# Design review: a nanobody against an Alcanivorax DUF2218 protein

The surface this nanobody covers is mostly helical, with a short loop and part of a strand alongside. It mixes aromatic and aliphatic side chains with histidines, arginines, a lysine and aspartates. It belongs to a DUF2218 domain-containing protein from Alcanivorax, and the sequence shown may be one domain of that protein.

Target: MFTTSATILTEQGQRLITRLGRHWGHKFDVTLSETELYIPFSATSHSRLTLNEGGLTAQISAAEPERLSTLKQVLTDHLQRFAKDQTLVFPWSD

Starting nanobody: QVQLVESGGGLVQAGDSLRVSCAGSGFSFPFYDLGWFRQAPGKEREFVASIDQVGDTDYADSVRGRFTISRDNAESMMYLQMNSLKPEDTAVYYCAATNTPSRDLSHESAYSYWGQGTQVTVSS

All structures and outcomes here are computed by a prediction model, and none has been confirmed by experiment. Residues are numbered sequentially along each chain, without an antibody numbering scheme.

At the start, the binder's CDR1 sets Phe31 against target His23, His78, Arg81 and Phe82. In CDR2, Gln53 hydrogen-bonds to target His23, Trp24 and His78, Val54 packs among target Trp24, Phe28, Phe41 and Val74, and Asp56 pairs with target Arg67. Binder Asp33 and Asp52 form salt bridges with target Lys27, which also meets Pro101, Ser102 and Arg103 of CDR3. Arg103 pairs with target Asp29.

## 1. Asn99→Ile and Pro101→Glu

With Asn99→Ile and Pro101→Glu in CDR3, predicted engagement with the target fades sharply. Binder position 99 has no steady target contact as either residue. Pro101 packs on target His23 and Lys27, whereas the glutamate only grazes His26 and Lys27. Binder Ser102 also loses its backbone hydrogen bond to Lys27, and Arg103 stops packing there. This mutant alone cannot divide the cost between the changes.

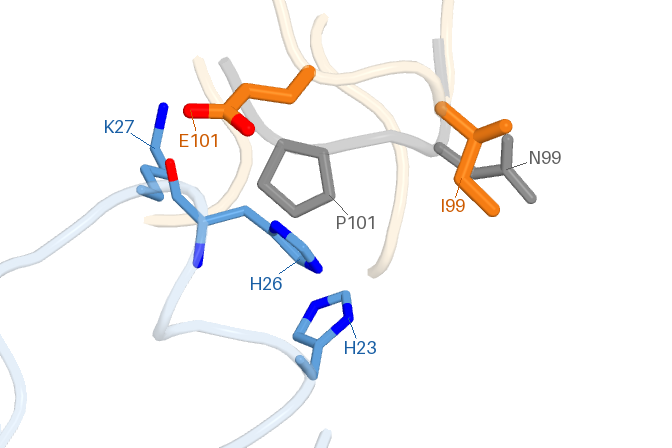
Pro101→Glu and Asn99→Ile with target His23, His26 and Lys27, showing old side chains in gray, new ones in orange and target residues in blue. These views use one predicted model apiece and draw its polar contacts as dashes; some don't hold up in repeat predictions, and the text doesn't count them.

## 2. Pro101→Glu

Pro101→Glu is made alone, and the predicted outcome is a decline in binding. The glutamate packs on target His26 instead of His23 and Lys27, and binder Ser102 again loses its backbone bond. Proline restricts the backbone, so its removal may let CDR3 slip. The drop is smaller than in mutant 1, suggesting that Asn99→Ile adds a cost there, perhaps through loop shape.

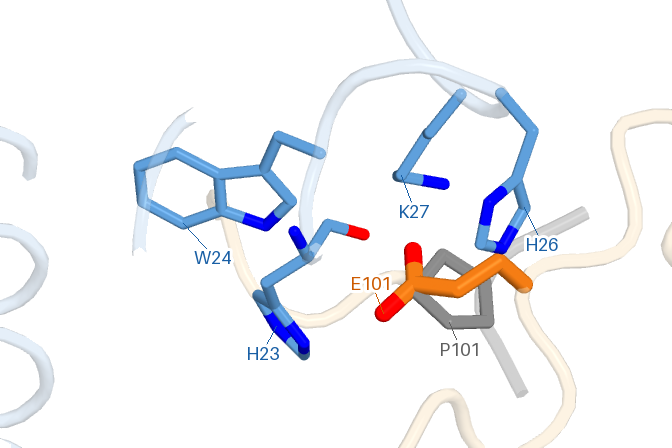
Pro101→Glu with target His23, Trp24, His26 and Lys27.

## 3. Ser28→Ala

The complex bearing Ser28→Ala in CDR1 is predicted to be about as tight as the starting one. Serine and alanine both merely brush target Arg81, so the hydroxyl appears to add little at this edge. The serine stays.

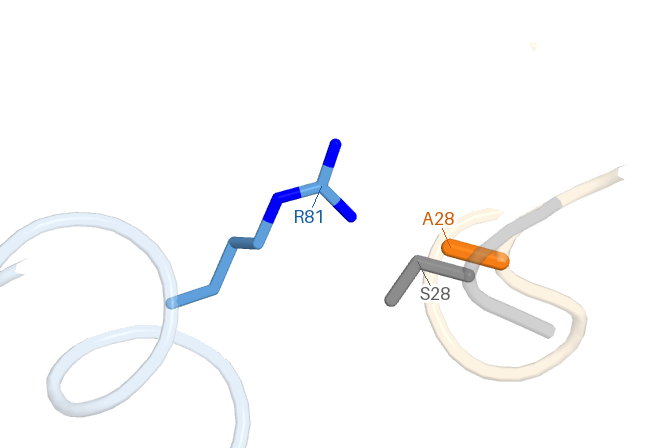
Ser28→Ala with target Arg81.

## 4. Pro101→Phe

The Pro101→Phe mutant's engagement is expected to weaken. The ring packs on target His26 and Lys27 but gives up His23. Binder Ser102 loses its backbone bond, and Arg103 loses both its packing on Lys27 and its salt bridge to target Asp29. A larger, uncharged side chain seems unable to hold the loop as proline does.

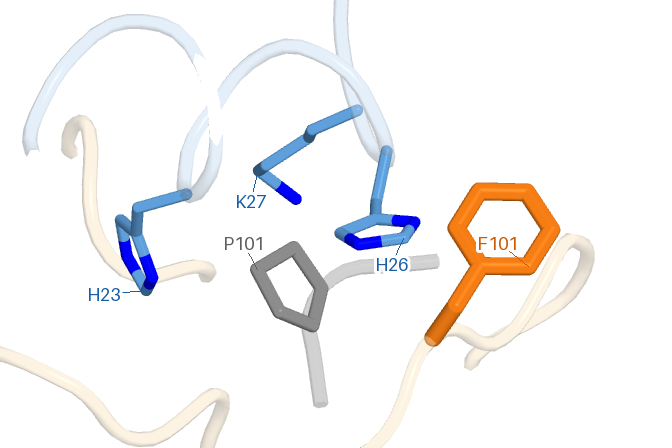
Pro101→Phe with target His23, His26 and Lys27.

## 5. Pro101→Val

Pro101→Val brings a large decline in predicted binding. Valine also trades target His23 for His26 while still packing on Lys27, and binder Asp33 loses its salt bridge to that lysine. Because valine is nonpolar and close to proline in size, the result points to proline's ring and backbone geometry as the features that matter.

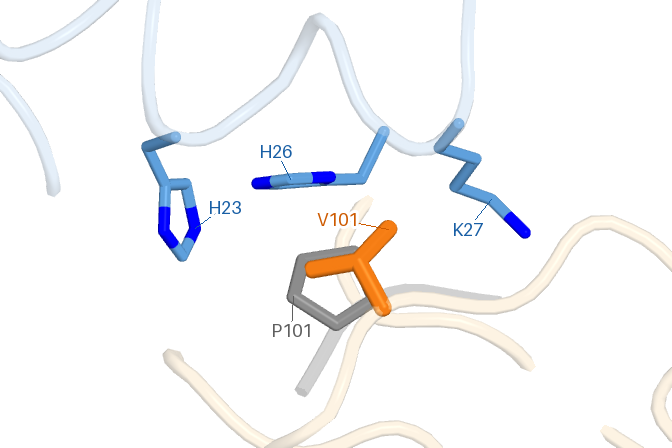
Pro101→Val with target His23, His26 and Lys27.

## 6. Phe31→Asn and Pro101→Val

With Phe31→Asn in CDR1 and Pro101→Val, the modelled complex is far looser than the starting one. The binder cannot be placed reliably, so no new contacts can be described. The changes remove the ring that lies on target His23, His78, Arg81 and Phe82, along with the proline. Valine is already very costly alone, leaving the asparagine's share unknown.

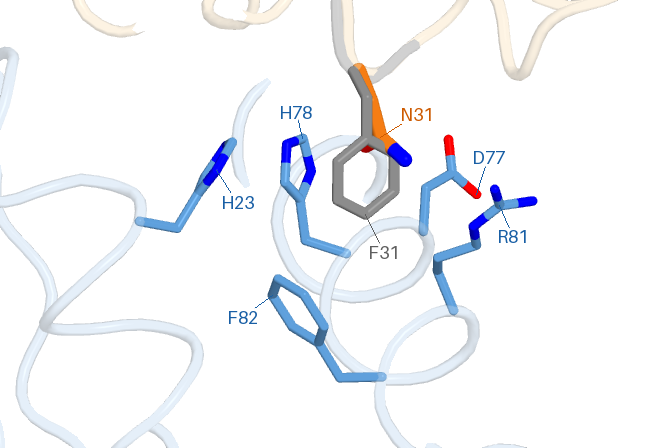
Phe31→Asn with target His23, Asp77, His78, Arg81 and Phe82, with the mutant laid onto the earlier design's pose.

## 7. Pro101→Ile and Arg103→Tyr

Pro101→Ile with Arg103→Tyr likely weakens engagement in the prediction. Isoleucine repeats the shift from target His23 to His26, and binder Ser102 loses its backbone bond. Tyr103 finds no steady contact, where arginine packs on target Lys27 and pairs with Asp29. New hydrogen bonds, from the backbone of binder Pro30 to target His78 and from binder Asn73 to target Asp77, evidently do not compensate. Neither change is isolated, and the starting design remains the best so far.

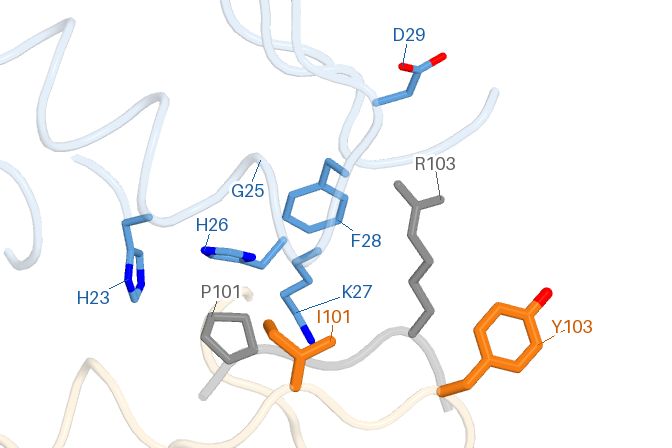
Pro101→Ile and Arg103→Tyr with target His23, His26, Lys27, Phe28 and Asp29.

## 8. Asp56→Asn

Asp56→Asn in CDR2 produces a large improvement in predicted binding. The salt bridge to target Arg67 becomes a hydrogen bond, and the asparagine also bonds to the backbone of target Phe41. An amide can both donate and accept hydrogen bonds, while a carboxylate only accepts, which may explain the better fit despite the lost charge.

Elsewhere, binder Gln53 packs on target Trp24 and binder Arg103 bonds to the backbone of target Phe28, while binder Phe31 leaves target Phe82. Asn56 is carried forward.

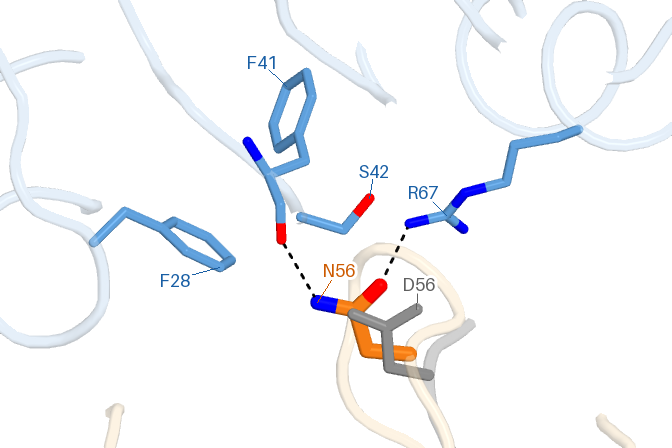
Asp56→Asn with target Phe28, Phe41, Ser42 and Arg67.

## 9. Gly55→Phe

The complex bearing Gly55→Phe in CDR2 is predicted to be tighter than with the best design so far. Glycine makes only glancing contact with target Arg67, but phenylalanine packs on Thr70 and Val74. The ring probably helps by covering nonpolar helix surface that glycine cannot reach. Binder Pro101 gains packing on target His23, while Gln53 loses its packing on Trp24. Phe55 is kept alongside Asn56.

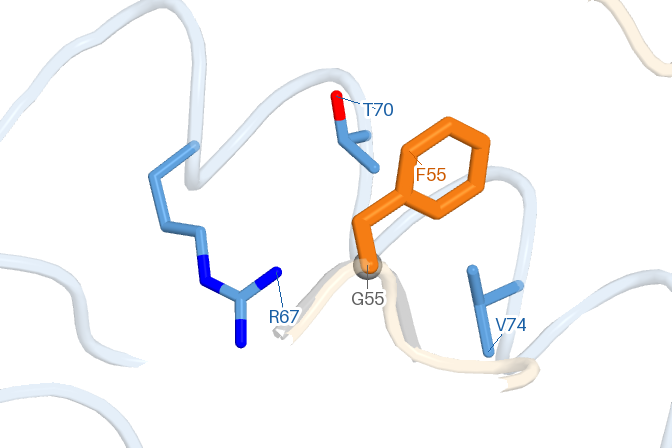
Gly55→Phe with target Arg67, Thr70 and Val74.

## 10. Asn56→Tyr

With Asn56→Tyr, predicted engagement fades. Tyrosine packs on target Phe41, Ser42 and Arg67 and hydrogen-bonds to Ser42 and Ser45, but the asparagine's bonds to Arg67 and the Phe41 backbone disappear. Binder Val54 leaves target Val74, Phe31 shifts from target Asp77 toward His23 and Phe82, and Arg103 loses its bond to the target Phe28 backbone. The bulky ring may nudge the binder out of position, so touching more of the target need not help.

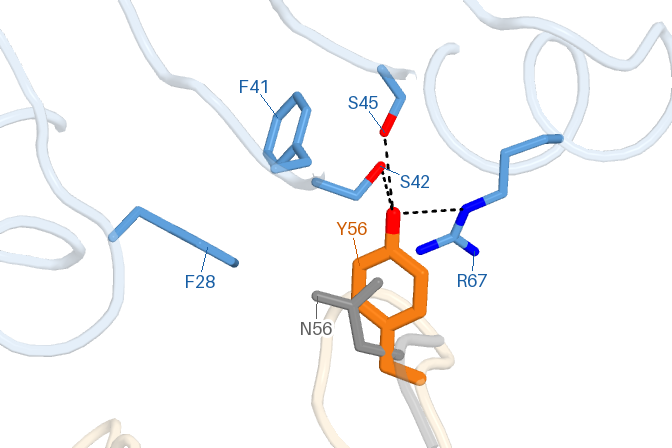
Asn56→Tyr with target Phe28, Phe41, Ser42, Ser45 and Arg67.

## 11. Pro30→Arg and Ser102→Arg

Pro30→Arg in CDR1 and Ser102→Arg in CDR3 together improve predicted binding. Pro30 only skims target Asp77 and His78, whereas Arg30 packs on Asp77 and forms a salt bridge with it. Arg102 keeps the serine's backbone bond to target Lys27. Binder Pro101 gains packing on target Trp24, while hydrogen bonds from binder Ser28 to target Arg81 and from Arg103 to the target Phe28 backbone are lost.

The new salt bridge is a plausible explanation, though this mutant cannot separate the changes. Both are carried forward.

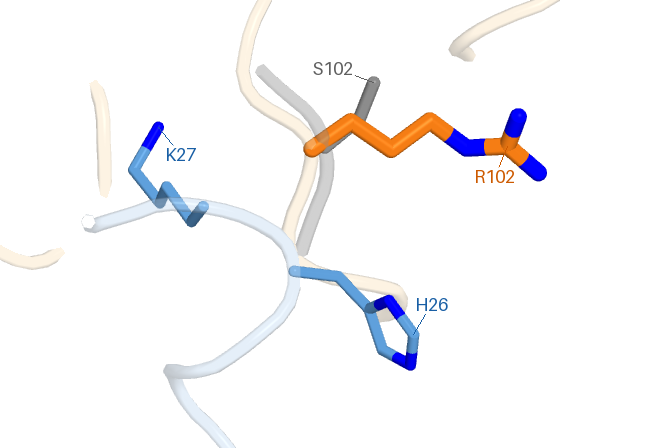
Ser102→Arg with target His26 and Lys27.

## 12. Asp52→Trp

The complex bearing Asp52→Trp in CDR2 is expected to be looser. Tryptophan packs on target Lys27 and Phe28 but cannot keep the aspartate's salt bridge to the lysine. In CDR3, Pro101 moves from target Trp24 to His26, and Arg103 gains packing and a hydrogen bond at target Phe28. The lysine appears to need a negative partner more than aromatic cover.

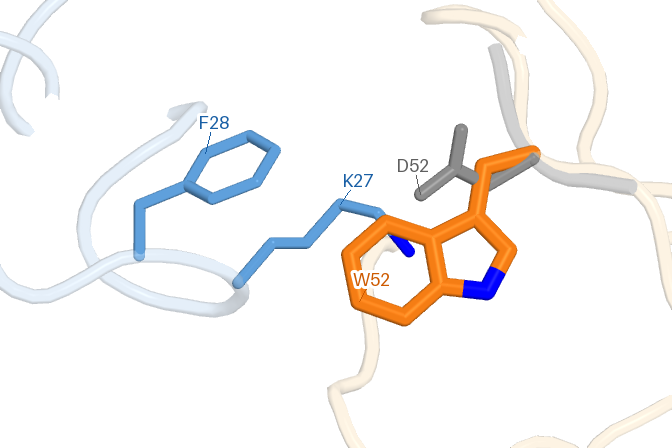
Asp52→Trp with target Lys27 and Phe28.

## 13. Arg102→Leu

With Arg102→Leu, predicted engagement remains about steady. Leucine keeps the bond to target Lys27, just as serine and arginine do, which fits a contact made through the backbone. This tolerance hints that the gain in mutant 11 comes mainly from position 30. Arg102 stays.

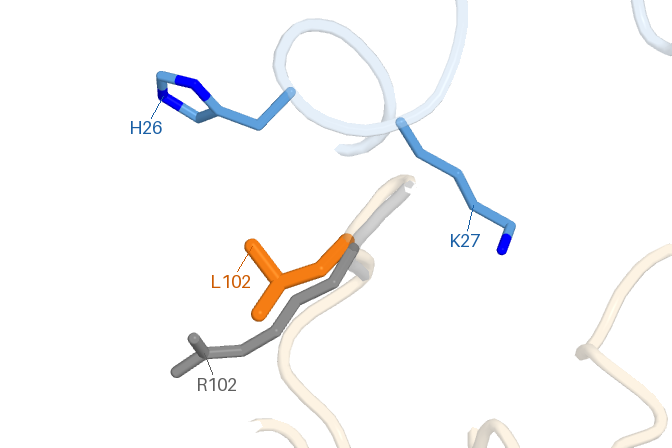
Arg102→Leu with target His26 and Lys27.

## 14. Arg30→Tyr

Arg30→Tyr leads to a decline in computed binding. Tyrosine still packs on target Asp77 but makes no salt bridge, and binder Phe31 loses its own packing on that residue. With only position 30 changed, the result supports the inference that Asp77 rewards a positive charge over bulk alone.

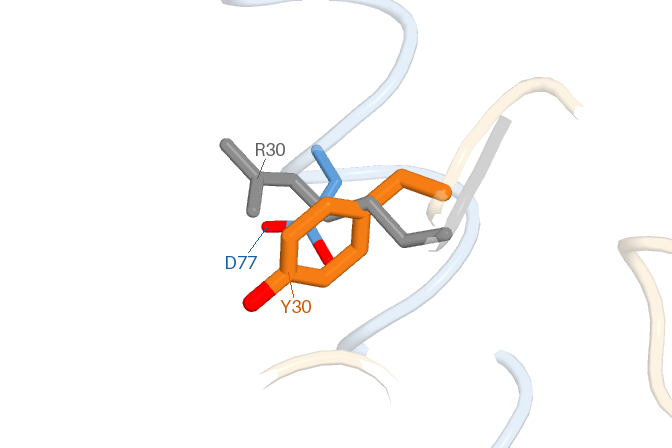
Arg30→Tyr with target Asp77.

## 15. Asp33→Asn

The modelled complex with Asp33→Asn in CDR1 is looser than with the best design so far. The salt bridge to target Lys27 goes, and the asparagine holds no steady contact. Binder Pro101 also stops packing on Lys27, although Arg103 gains a bond to its backbone.

The same substitution helps at position 56, where the amide finds a backbone partner. Here it finds none, so the charge appears to be what counts.

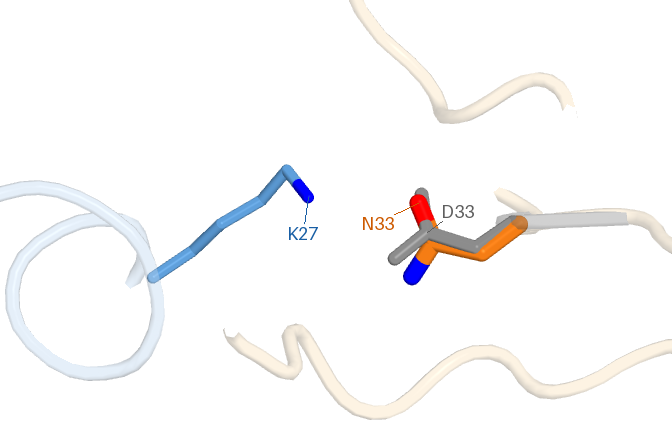
Asp33→Asn with target Lys27.

## 16. Leu105→Val

The Leu105→Val mutant's predicted engagement is essentially unchanged. Both side chains sit at the fringe of CDR3's contact, hardly reaching target Lys27, so shortening the residue probably removes little. Binder Arg103 gains a bond to the Lys27 backbone, while Gln53 loses its bond to target Trp24. Leu105 is retained.

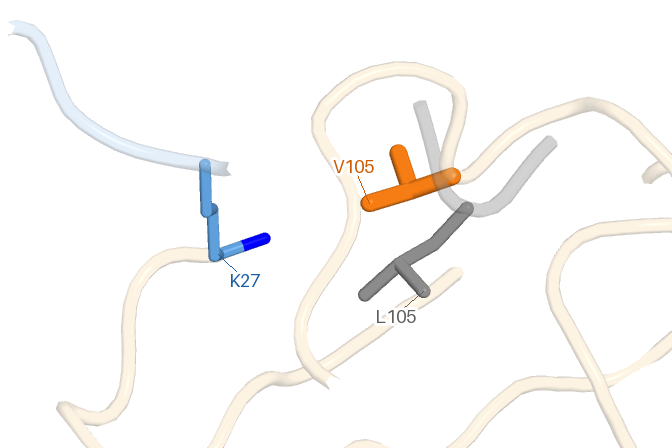
Leu105→Val with target Lys27.

## 17. Phe31→Met

Phe31→Met in CDR1 lowers predicted binding. Methionine packs on the same target residues, Asp77, His78 and Arg81, but its neighbours rearrange. Binder Arg30 shifts its packing from Asp77 to target Gln73 and Val74. Binder Gln53 gains packing on Val74 and loses its hydrogen bonds to target His23 and Trp24. A rigid, flat ring may brace this region better than a flexible chain.

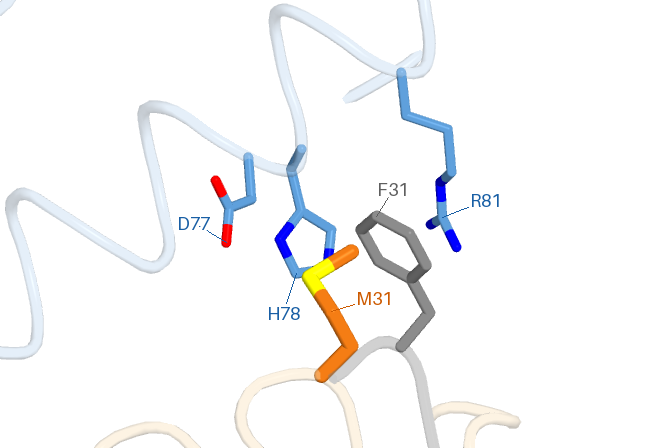
Phe31→Met with target Asp77, His78 and Arg81.

## What this target wants

The best design overall is mutant 11, carrying Pro30→Arg, Gly55→Phe, Asp56→Asn and Ser102→Arg. Its predicted binding is far better than that of the start, and its interface is modelled with confidence.

Final nanobody: QVQLVESGGGLVQAGDSLRVSCAGSGFSFRFYDLGWFRQAPGKEREFVASIDQVFNTDYADSVRGRFTISRDNAESMMYLQMNSLKPEDTAVYYCAATNTPRRDLSHESAYSYWGQGTQVTVSS

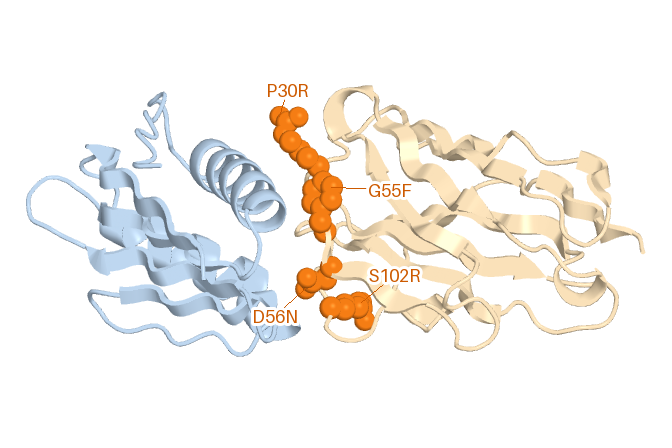
The final complex, with the target in pale blue, the binder in pale orange and side chains that differ from the start as orange spheres.

Around target Lys27, the predictions favor negative charges at binder positions 33 and 52 and proline at 101. Binder Arg103 pairs with nearby Asp29, though it is never changed alone. Positions 28, 102 and 105 tolerate the substitutions tried.

Along the target's Arg67 to Arg81 stretch, they favor arginine at binder position 30 facing Asp77, phenylalanine at 31 against His78 and Arg81, and a nonpolar ring at 55 over Thr70 and Val74. Position 56 does best with a compact amide linking Arg67 to the Phe41 backbone. Binder Gln53 and Val54 supply central hydrogen bonds and hydrophobic packing, but alternatives to them are untested.

The predictions argue against replacing Pro101, neutralizing either partner of Lys27, putting a bulky ring at position 56, or giving up the charge at 30 or the ring at 31.